# Designing a minibinder for a PIN family toxin

A tryptophan sits in a loop of this target, beside a helical surface rich in glutamate and aspartate. The protein is a putative PIN family toxin component of a toxin-antitoxin system from Methylovulum psychrotolerans.

Target sequence: MSALIVLDTNILVSAMMETGSAHQALAACFKRQATPLVGSALLAEYESLLHRPELEPRYLLAPEDREALLDDFLAVCRWQSVYFTFRPNLPDEADNHVLELALAGGATTIVTQNVRDFQRGELRFPHLKILHPKDWLEELYHDHNDC

Starting binder, a helical chain of 94 residues: SKSPAEQLEELVEEAGGPRNFLEHIKVISRRMLRRYLRTGKSPEKIRALIRIRIELAKGLLDLHRSGRMPFEPELVEDIKEALREFQEQLAKVQ

Predicted structure:
């Protein structure tokens, strides 16, 4: 069974705007090299950003193709319902739902471009890694190379 | 080859349990209908995909009734409600 992760909101959006490490992280999920969790709050954020007017010129895909890609991504996700909260925990309340999803679903890693935002909370979760997509990909491929 | 019941059991296990599986197929179906109502495009494809969700919900009830995967009464009622929702969605796609 592949590792359970959470892709922070901006990873999916960045993957639709460029071919860098965020794009490669999304591609790894489509290859089933990890299983991304998704829940109601994270999905709502994905949906909000896909149609935000100030981001429209930056997307490589037309709006319908962005929606289709989100549907394809949801098809490889595991849905995780969240019934509890740890608020207040992180300074930015928008980041708390990502942490709560990861904990509720037993994810080992949150993949995010904003690692410092997740490391400033008062609660500590030593079994949960917070990694930039580049670092996560290096970890993923290092383990496969040792085989 | 695997039976339909065995295939569905595997999908439920891969989803992390029947509650997660049910919520996932509900979300997908709602997104499909929303796209159709916004664009008017691909009604035959959308109907086919909603019919798949109907069959998945019926399959969950069959797994419960047969004893292969017994569910709590609240989850059974939620599956029945989701089935009604999918059938209503199907009716809205012309």
């Amino acid at each position: 069974m592949s590792a359970l992760i959470v892709l922070d909101t901006n990873i999916l959006v960045s993957a639709m705007m460029e071919t860098g490490s965020a794009h490669q992280a999304l591609a790894a999920c489509f290859k089933r090299q990890a299983t991304p969790l998704v829940g109601s709050a994270l999905l709502a954020e994905y949906e909000s950003l896909l149609h935000r007017p100030e981001l429209e010129p930056r997307y490589l895909l037309a709006p319908e193709d962005r929606e289709a890609l989100l549907d394809d991504f949801l098809a490889v996700c595991r849905w995780q319902s969240v019934y509890f909260t740890f608020r207040p925990n992180l300074p930015d309340e928008a980041d708390n739902h990502v942490l709560e999803l990861a904990l509720a679903g037993g994810a080992t890693t949150i993949v995010t471009q904003n690692v410092r935002d997740f490391q400033r909370g008062e609660l500590r979760f030593p079994h949960l890694k917070i990694l930039h997509p580049k670092d996560w990909l290096e970890e993923l491929y290092h383990d496969h190379n040792d085989c | 080859s695997k039976s339909p019941a065995e295939q569905l059991e595997e999908l439920v296990e891969e989803a992390g349990g029947p509650r997660n599986f049910l919520e996932h197929i509900k979300v997908i179906s709602r997104r499909m209908l929303r796209r159709y109502l916004r664009t008017g495009k691909s009604p035959e494809k959308i109907r086919a995909l909603i019919r798949i969700r109907i069959e998945l919900a019926k399959g969950l009830l069959d797994l419960h009734r047969s004893g292969r995967m017994p569910f709590e009464p609240e989850l059974v009622e939620d599956i029945k409600e989701a089935l009604r929702e999918f059938q209503e969605q199907l009716a809205k796609v012309q």

All structures and outcomes here are computed, not measured, and real binding may differ. Mutated residues always belong to the binder, and the partners they touch belong to the target.

Step 1. Gln7Glu changes helix 1 and Asn20Asp changes helix 2. The starting design has no reliable pose, so neither old residue has known partners. Is binding diminished in this variant? Prediction: no, it is enhanced, and this becomes the running best. Asp20 rests against Trp79 and Gln80 and hydrogen-bonds to Ser81, including its backbone. Glu7 makes no lasting contact. A short carboxylate plausibly anchors the loop, though the two mutations are not tested separately.

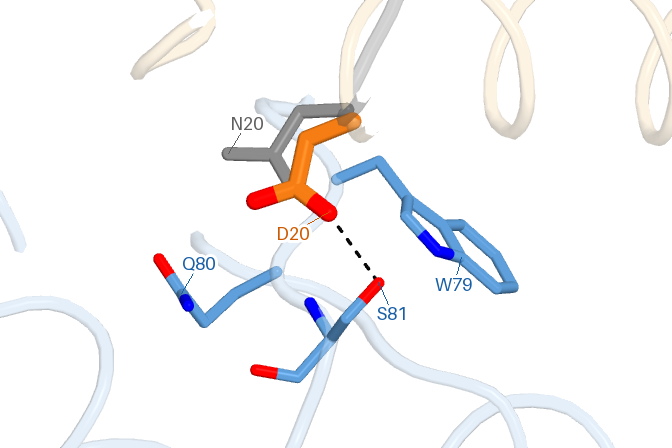
Asn20Asp beside target Trp79, Gln80 and Ser81, with the old side chain gray, the new one orange and target residues blue. Only one of the repeated predictions is pictured each time, with dashes for its possible hydrogen bonds; the description keeps to bonds found in a majority of the models.

Step 2. Glu14Ala replaces a residue with a backbone hydrogen bond to Arg78. Arg31Ile replaces one that lies against Leu70 and forms salt bridges with Glu47, Glu67 and Asp71. How would you describe the impact on binding? Prediction: strongly negative, most likely. The binder can no longer be placed with confidence. Isoleucine cannot balance an acidic cluster, which may explain the loss.

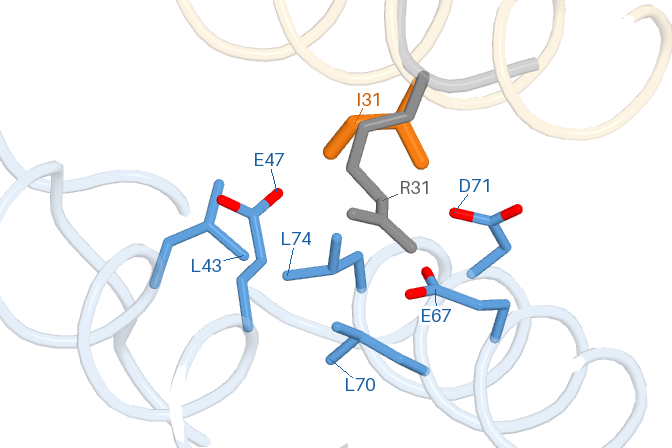
Arg31Ile overlaid on the earlier pose, near target Glu47, Glu67, Leu70 and Asp71.

Step 3. Glu23Tyr and Arg34Phe put aromatic rings in helix 2, where Glu23 leans on Trp79 and Arg34 pairs with Glu47. After these mutations, how well does the binder bind? Prediction: probably far less well, with no dependable pose. Phenylalanine cannot form the salt bridge, and tyrosine may crowd the tryptophan.

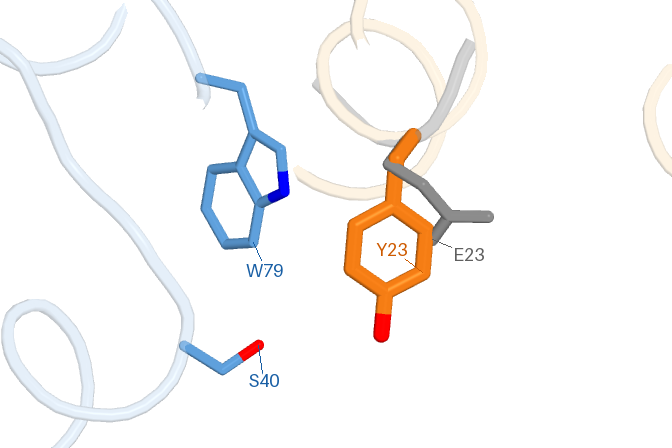
Arg and Glu partners aside, Glu23Tyr is overlaid on the earlier pose near target Ser40 and Trp79.

Step 4. Arg31Glu and Arg34Leu replace the two arginines that bridge to Glu47, with Arg31 also reaching Glu67 and Asp71. Is the target held more firmly than by the running best? Prediction: no, much less firmly. No clear binding arrangement emerges. Two positive charges are gone, and the acidic surface probably repels the new glutamate.

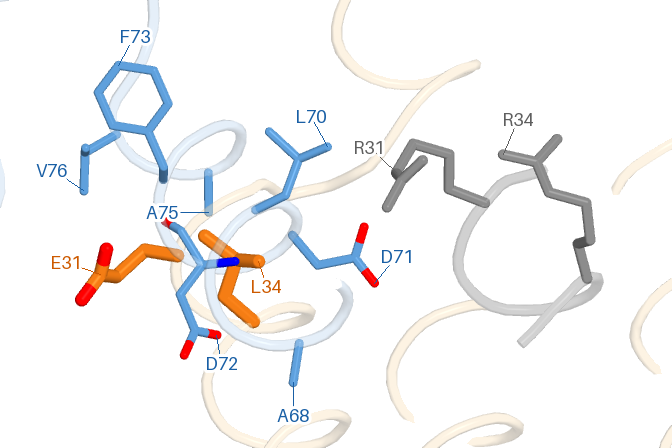
Arg31Glu and Arg34Leu overlaid on the earlier pose, near target Leu70, Asp71 and Asp72.

Step 5. Asp20Phe changes the residue bonded to Ser81. Arg35Lys changes one that touches Ala68 and pairs with Asp71. Is binding diminished? Prediction: yes, greatly, and the pose becomes uncertain. Phenylalanine's ring cannot reproduce the serine hydrogen bonds. Lysine keeps the charge but has less reach than arginine, so either mutation could contribute.

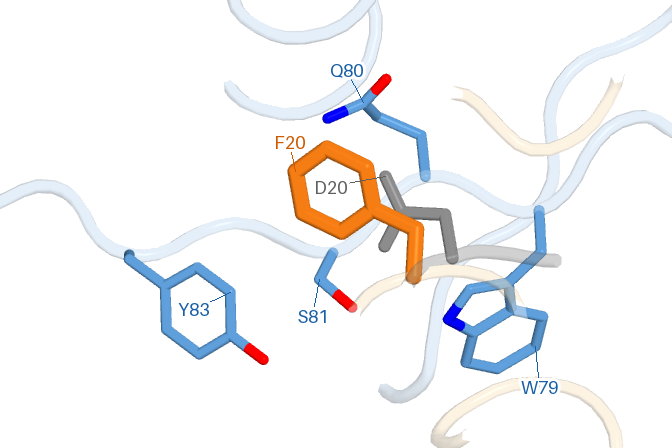
Asp20Phe beside target Trp79, Gln80, Ser81 and Tyr83.

Step 6. Glu23Lys reverses the charge against Trp79, while Ile28Thr alters a helix 2 residue that only grazes Leu74 and Ala75. What is the impact on binding? Prediction: very negative, most likely. The model finds no convincing complex. Lysine may suit the loop poorly, or threonine may weaken the helix and its hydrophobic packing.

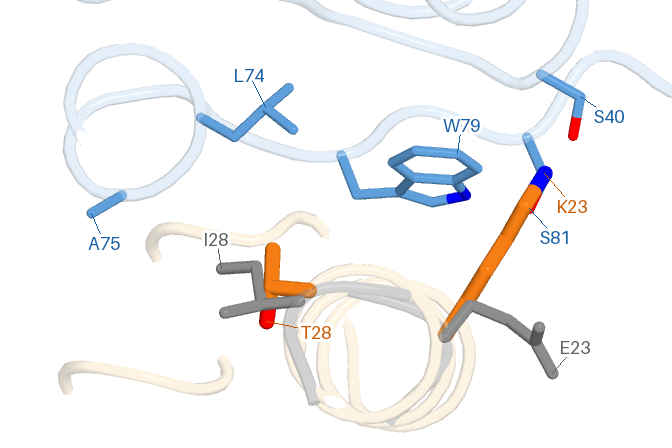
Glu23Lys and Ile28Thr overlaid on the earlier pose, near target Leu74, Ala75 and Trp79.

Step 7. Glu13Arg and Ala15Gly both fall in helix 1. Glu13 has no steady partner, and Ala15 brushes Arg78 and Trp79. How well does the binder bind now? Prediction: probably better than before, and both mutations are carried forward. Arg13 stays free of the target and Gly15 keeps the same light touch, so contacts do not explain the gain.

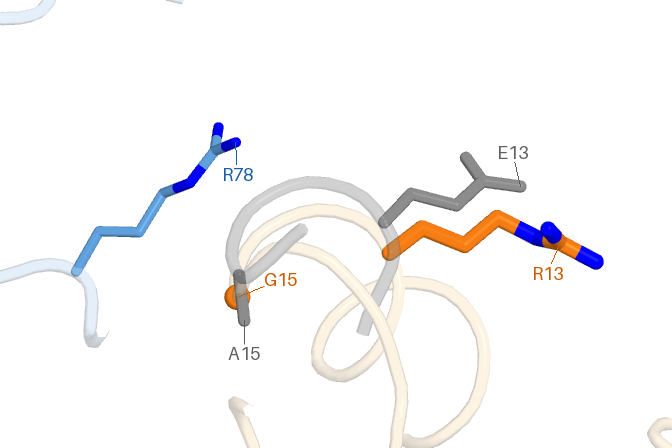
Ala15Gly and Glu13Arg, shown with target Arg78.

Step 8. Met32Ser in helix 2 and Lys92Glu in helix 4 replace residues with no regular target contact. Does this leave the target more firmly bound? Prediction: no, far less firmly, without a trustworthy pose. No lost contact accounts for this. Serine might destabilize the binding helix, or the added negative charge might be unwelcome near an acidic site.

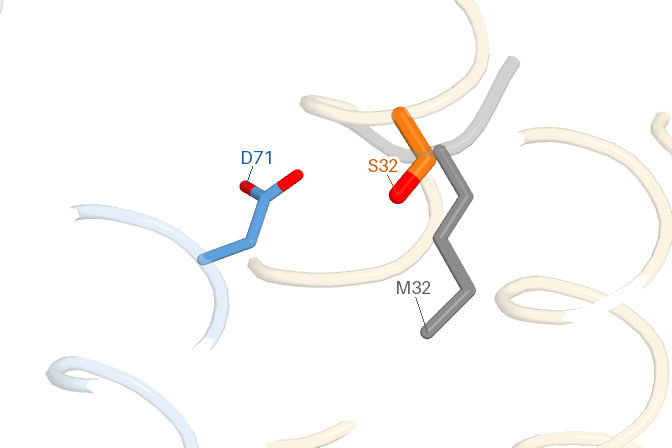
Met32Ser, shown with target Asp71.

Step 9. Glu23Asp shortens the side chain on Trp79, and Arg38Lys changes the helix 2 residue paired with Glu64. Is binding diminished in this variant? Prediction: yes, diminished. Asp23 still meets Trp79, but Lys38 has no lasting partner. The missing salt bridge is the likelier cause, suggesting that positive charge alone is not enough here.

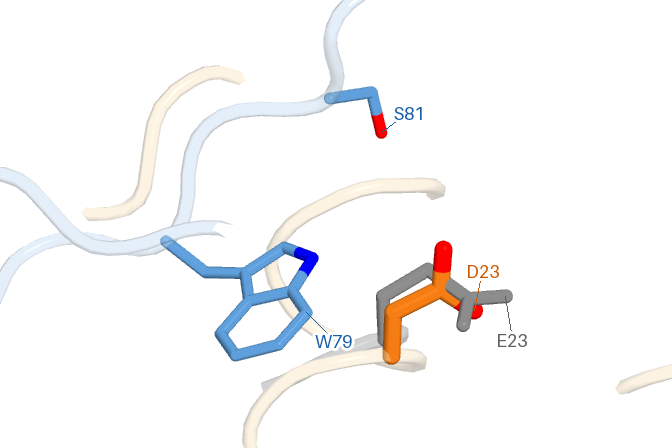
Glu23Asp beside target Trp79 and Ser81.

Step 10. Asp20Gln lengthens and neutralizes the partner of Ser81. Thr39Glu replaces a helix 2 residue that rests on Glu64. How would you describe the effect on binding? Prediction: sharply negative, most likely. The binder's placement is unresolved. Glutamine may be too long for the loop, and the new glutamate would face a like charge.

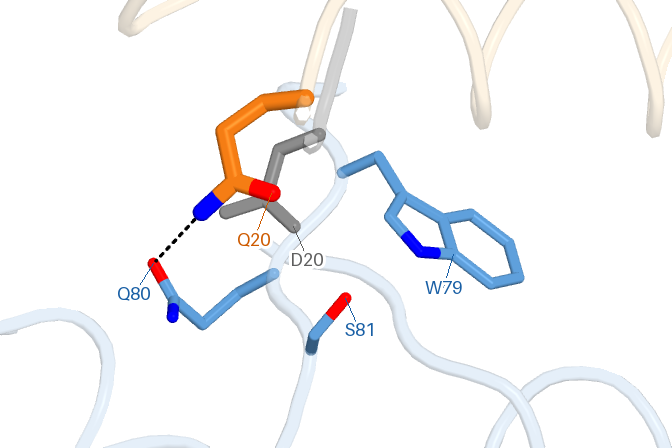
Asp20Gln beside target Trp79, Gln80 and Ser81.

Step 11. Gly15Ala restores a methyl group where the binder skims Arg78 and Trp79. Arg34Lys changes the residue bridging to Glu47. After these mutations, how well does it bind? Prediction: probably much less well. Ala15 keeps its faint contacts, while Lys34 loses the bridge. Arginine's reach may matter again, although undoing part of step 7 could also carry a cost.

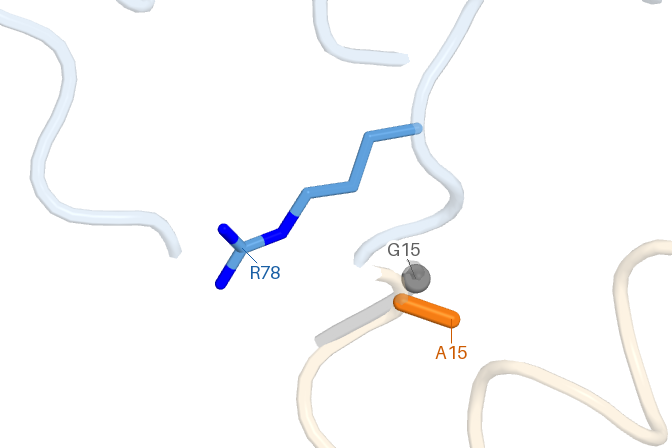
Gly15Ala, shown with target Arg78.

Step 12. Ile52Arg in helix 3 and Arg84Ala in helix 4 change positions without a steady target partner. Is the target bound more firmly than by the running best? Prediction: yes, more firmly, and this variant takes over. Neither new residue engages the target. Any benefit is presumably indirect, perhaps through the binder's own fold.

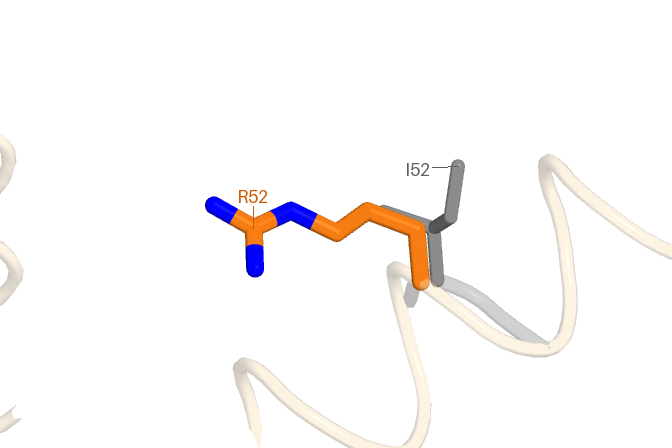
Ile52Arg, with no target residue close enough to draw.

Step 13. Asp20Glu lengthens the acid at Ser81. Arg31Gln neutralizes the partner of Glu47, Glu67 and Asp71, which here also hydrogen-bonds to the Glu67 backbone. Is binding diminished? Prediction: yes, severely, and no credible pose remains. Glutamine can donate hydrogen bonds but cannot form salt bridges, and glutamate may overshoot the loop.

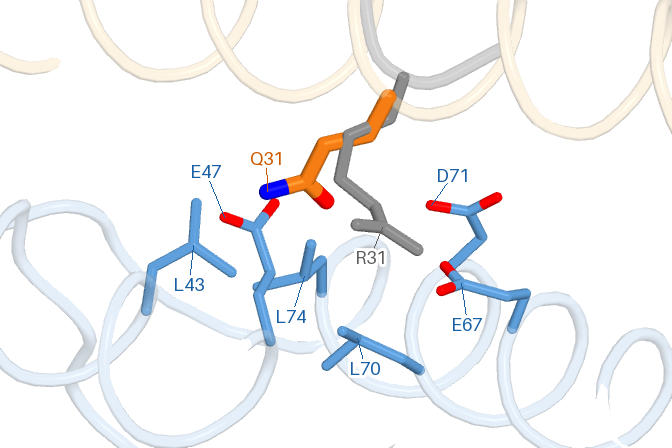
Arg31Gln overlaid on the earlier pose, near target Glu47, Glu67, Leu70 and Asp71.

Step 14. Ile46Val trims a side chain in helix 3, and Glu72Pro changes a binder loop. Neither old residue consistently touches the target. What is the impact on binding? Prediction: positive, most likely, and both mutations are kept. The new residues also stay off the interface. Proline may stiffen the loop, but the contacts offer no explanation.

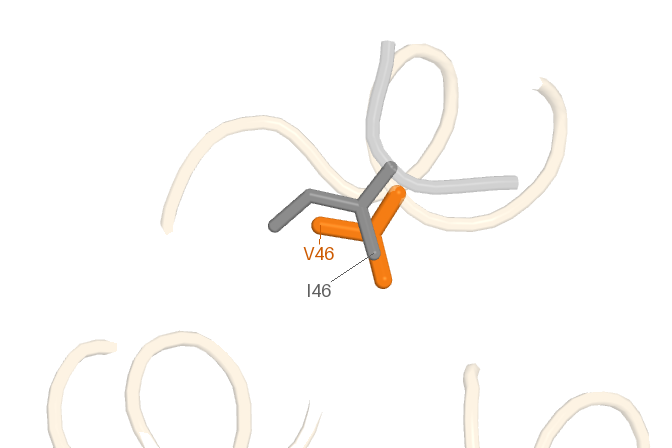
Ile46Val, with no target residue close enough to draw.

Step 15. Arg19Gln changes a helix 2 residue in glancing contact with Tyr83, and Arg34Leu replaces a partner of Glu47. How well does this binder bind? Prediction: probably less well than before. Gln19 gains a hydrogen bond to Tyr83, while Leu34 contacts nothing steadily. The new bond apparently fails to repay the lost salt bridge.

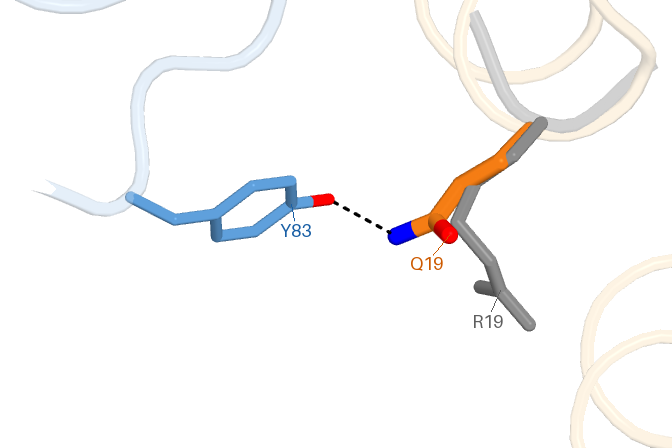
Arg19Gln beside target Tyr83.

Step 16. Asp20Arg reverses the charge at Ser81, and Glu23Asp shortens the residue on Trp79. Do they leave the target more firmly bound? Prediction: no, far less firmly. Arg20 lies against Arg78 and Trp79 and hydrogen-bonds to Gln80, while Asp23 keeps Trp79 and picks up Ser81. Farther along the binder, Arg31 stops packing against Asp71, and Arg35 trades its Glu64 bridge for Glu67 and leaves Ala68. The long, positive Arg20 may unsettle the whole helix.

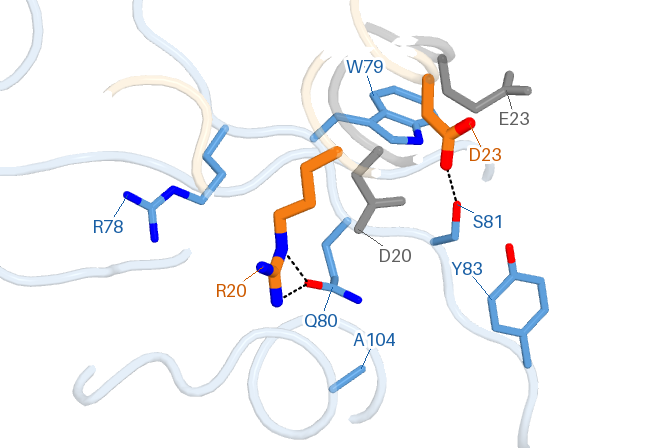
Asp20Arg and Glu23Asp beside target Arg78, Trp79, Gln80 and Ser81.

Step 17. Glu23Asn changes the residue leaning on Trp79, and Arg31Ser changes the one bridging Glu47, Glu67 and Asp71. Is binding diminished in this variant? Prediction: yes, drastically, with no well-defined complex. Serine probably lacks both the length and the charge that the cluster needs, though asparagine may share the responsibility.

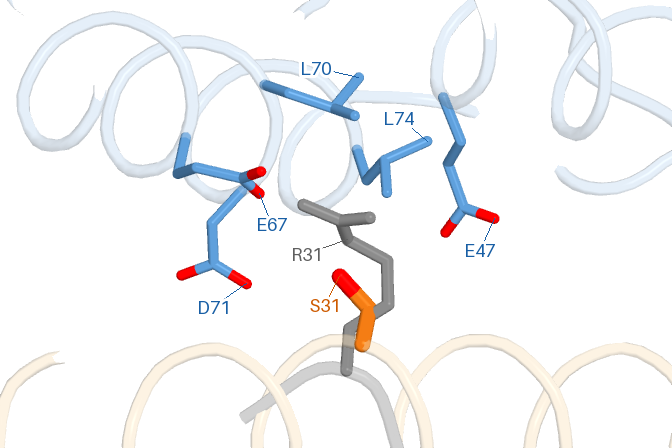
Arg31Ser overlaid on the earlier pose, near target Glu47, Glu67, Leu70 and Asp71.

The best design overall comes from step 14. It carries Gln7Glu, Glu13Arg, Ala15Gly, Asn20Asp, Ile46Val, Ile52Arg, Glu72Pro and Arg84Ala. It is predicted to bind far better than the start, with a confidently modelled interface.

Final binder: SKSPAEELEELVREGGGPRDFLEHIKVISRRMLRRYLRTGKSPEKVRALIRRRIELAKGLLDLHRSGRMPFPPELVEDIKEALAEFQEQLAKVQ

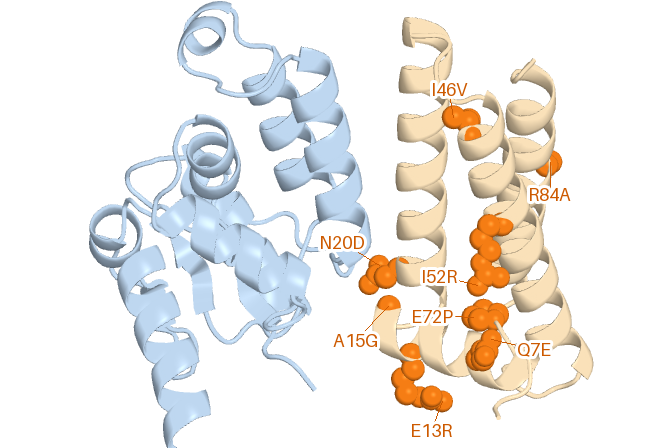
The final complex, with the target pale blue, the binder pale orange and side chains that differ from the start as orange spheres.

What does this target want from a binder? The predictions favor one helix, here helix 2, that spans both the tryptophan loop and the acidic surface. At the loop, they favor a short acid at binder position 20 to hydrogen-bond with Ser81. The binder's Glu23, His24 and Val27 gather around Trp79, and His24 also bonds to the Leu74 backbone, although positions 24 and 27 are never varied.

Along the acidic surface, the predictions favor arginines. Binder Arg31 pairs with Glu47, Glu67 and Asp71, Arg34 with Glu47, Arg35 with Glu64 and Asp71, and Arg38 with Glu64. The small, neutral Thr39 rests on Glu64.

The predictions disfavor longer or bulkier residues at position 20, replacing Glu23, adding acids opposite the target's acids, and exchanging these arginines, even for lysine. Positions away from the interface can shift the predicted binding in either direction. Because every step pairs two mutations, these preferences for single positions remain inferences.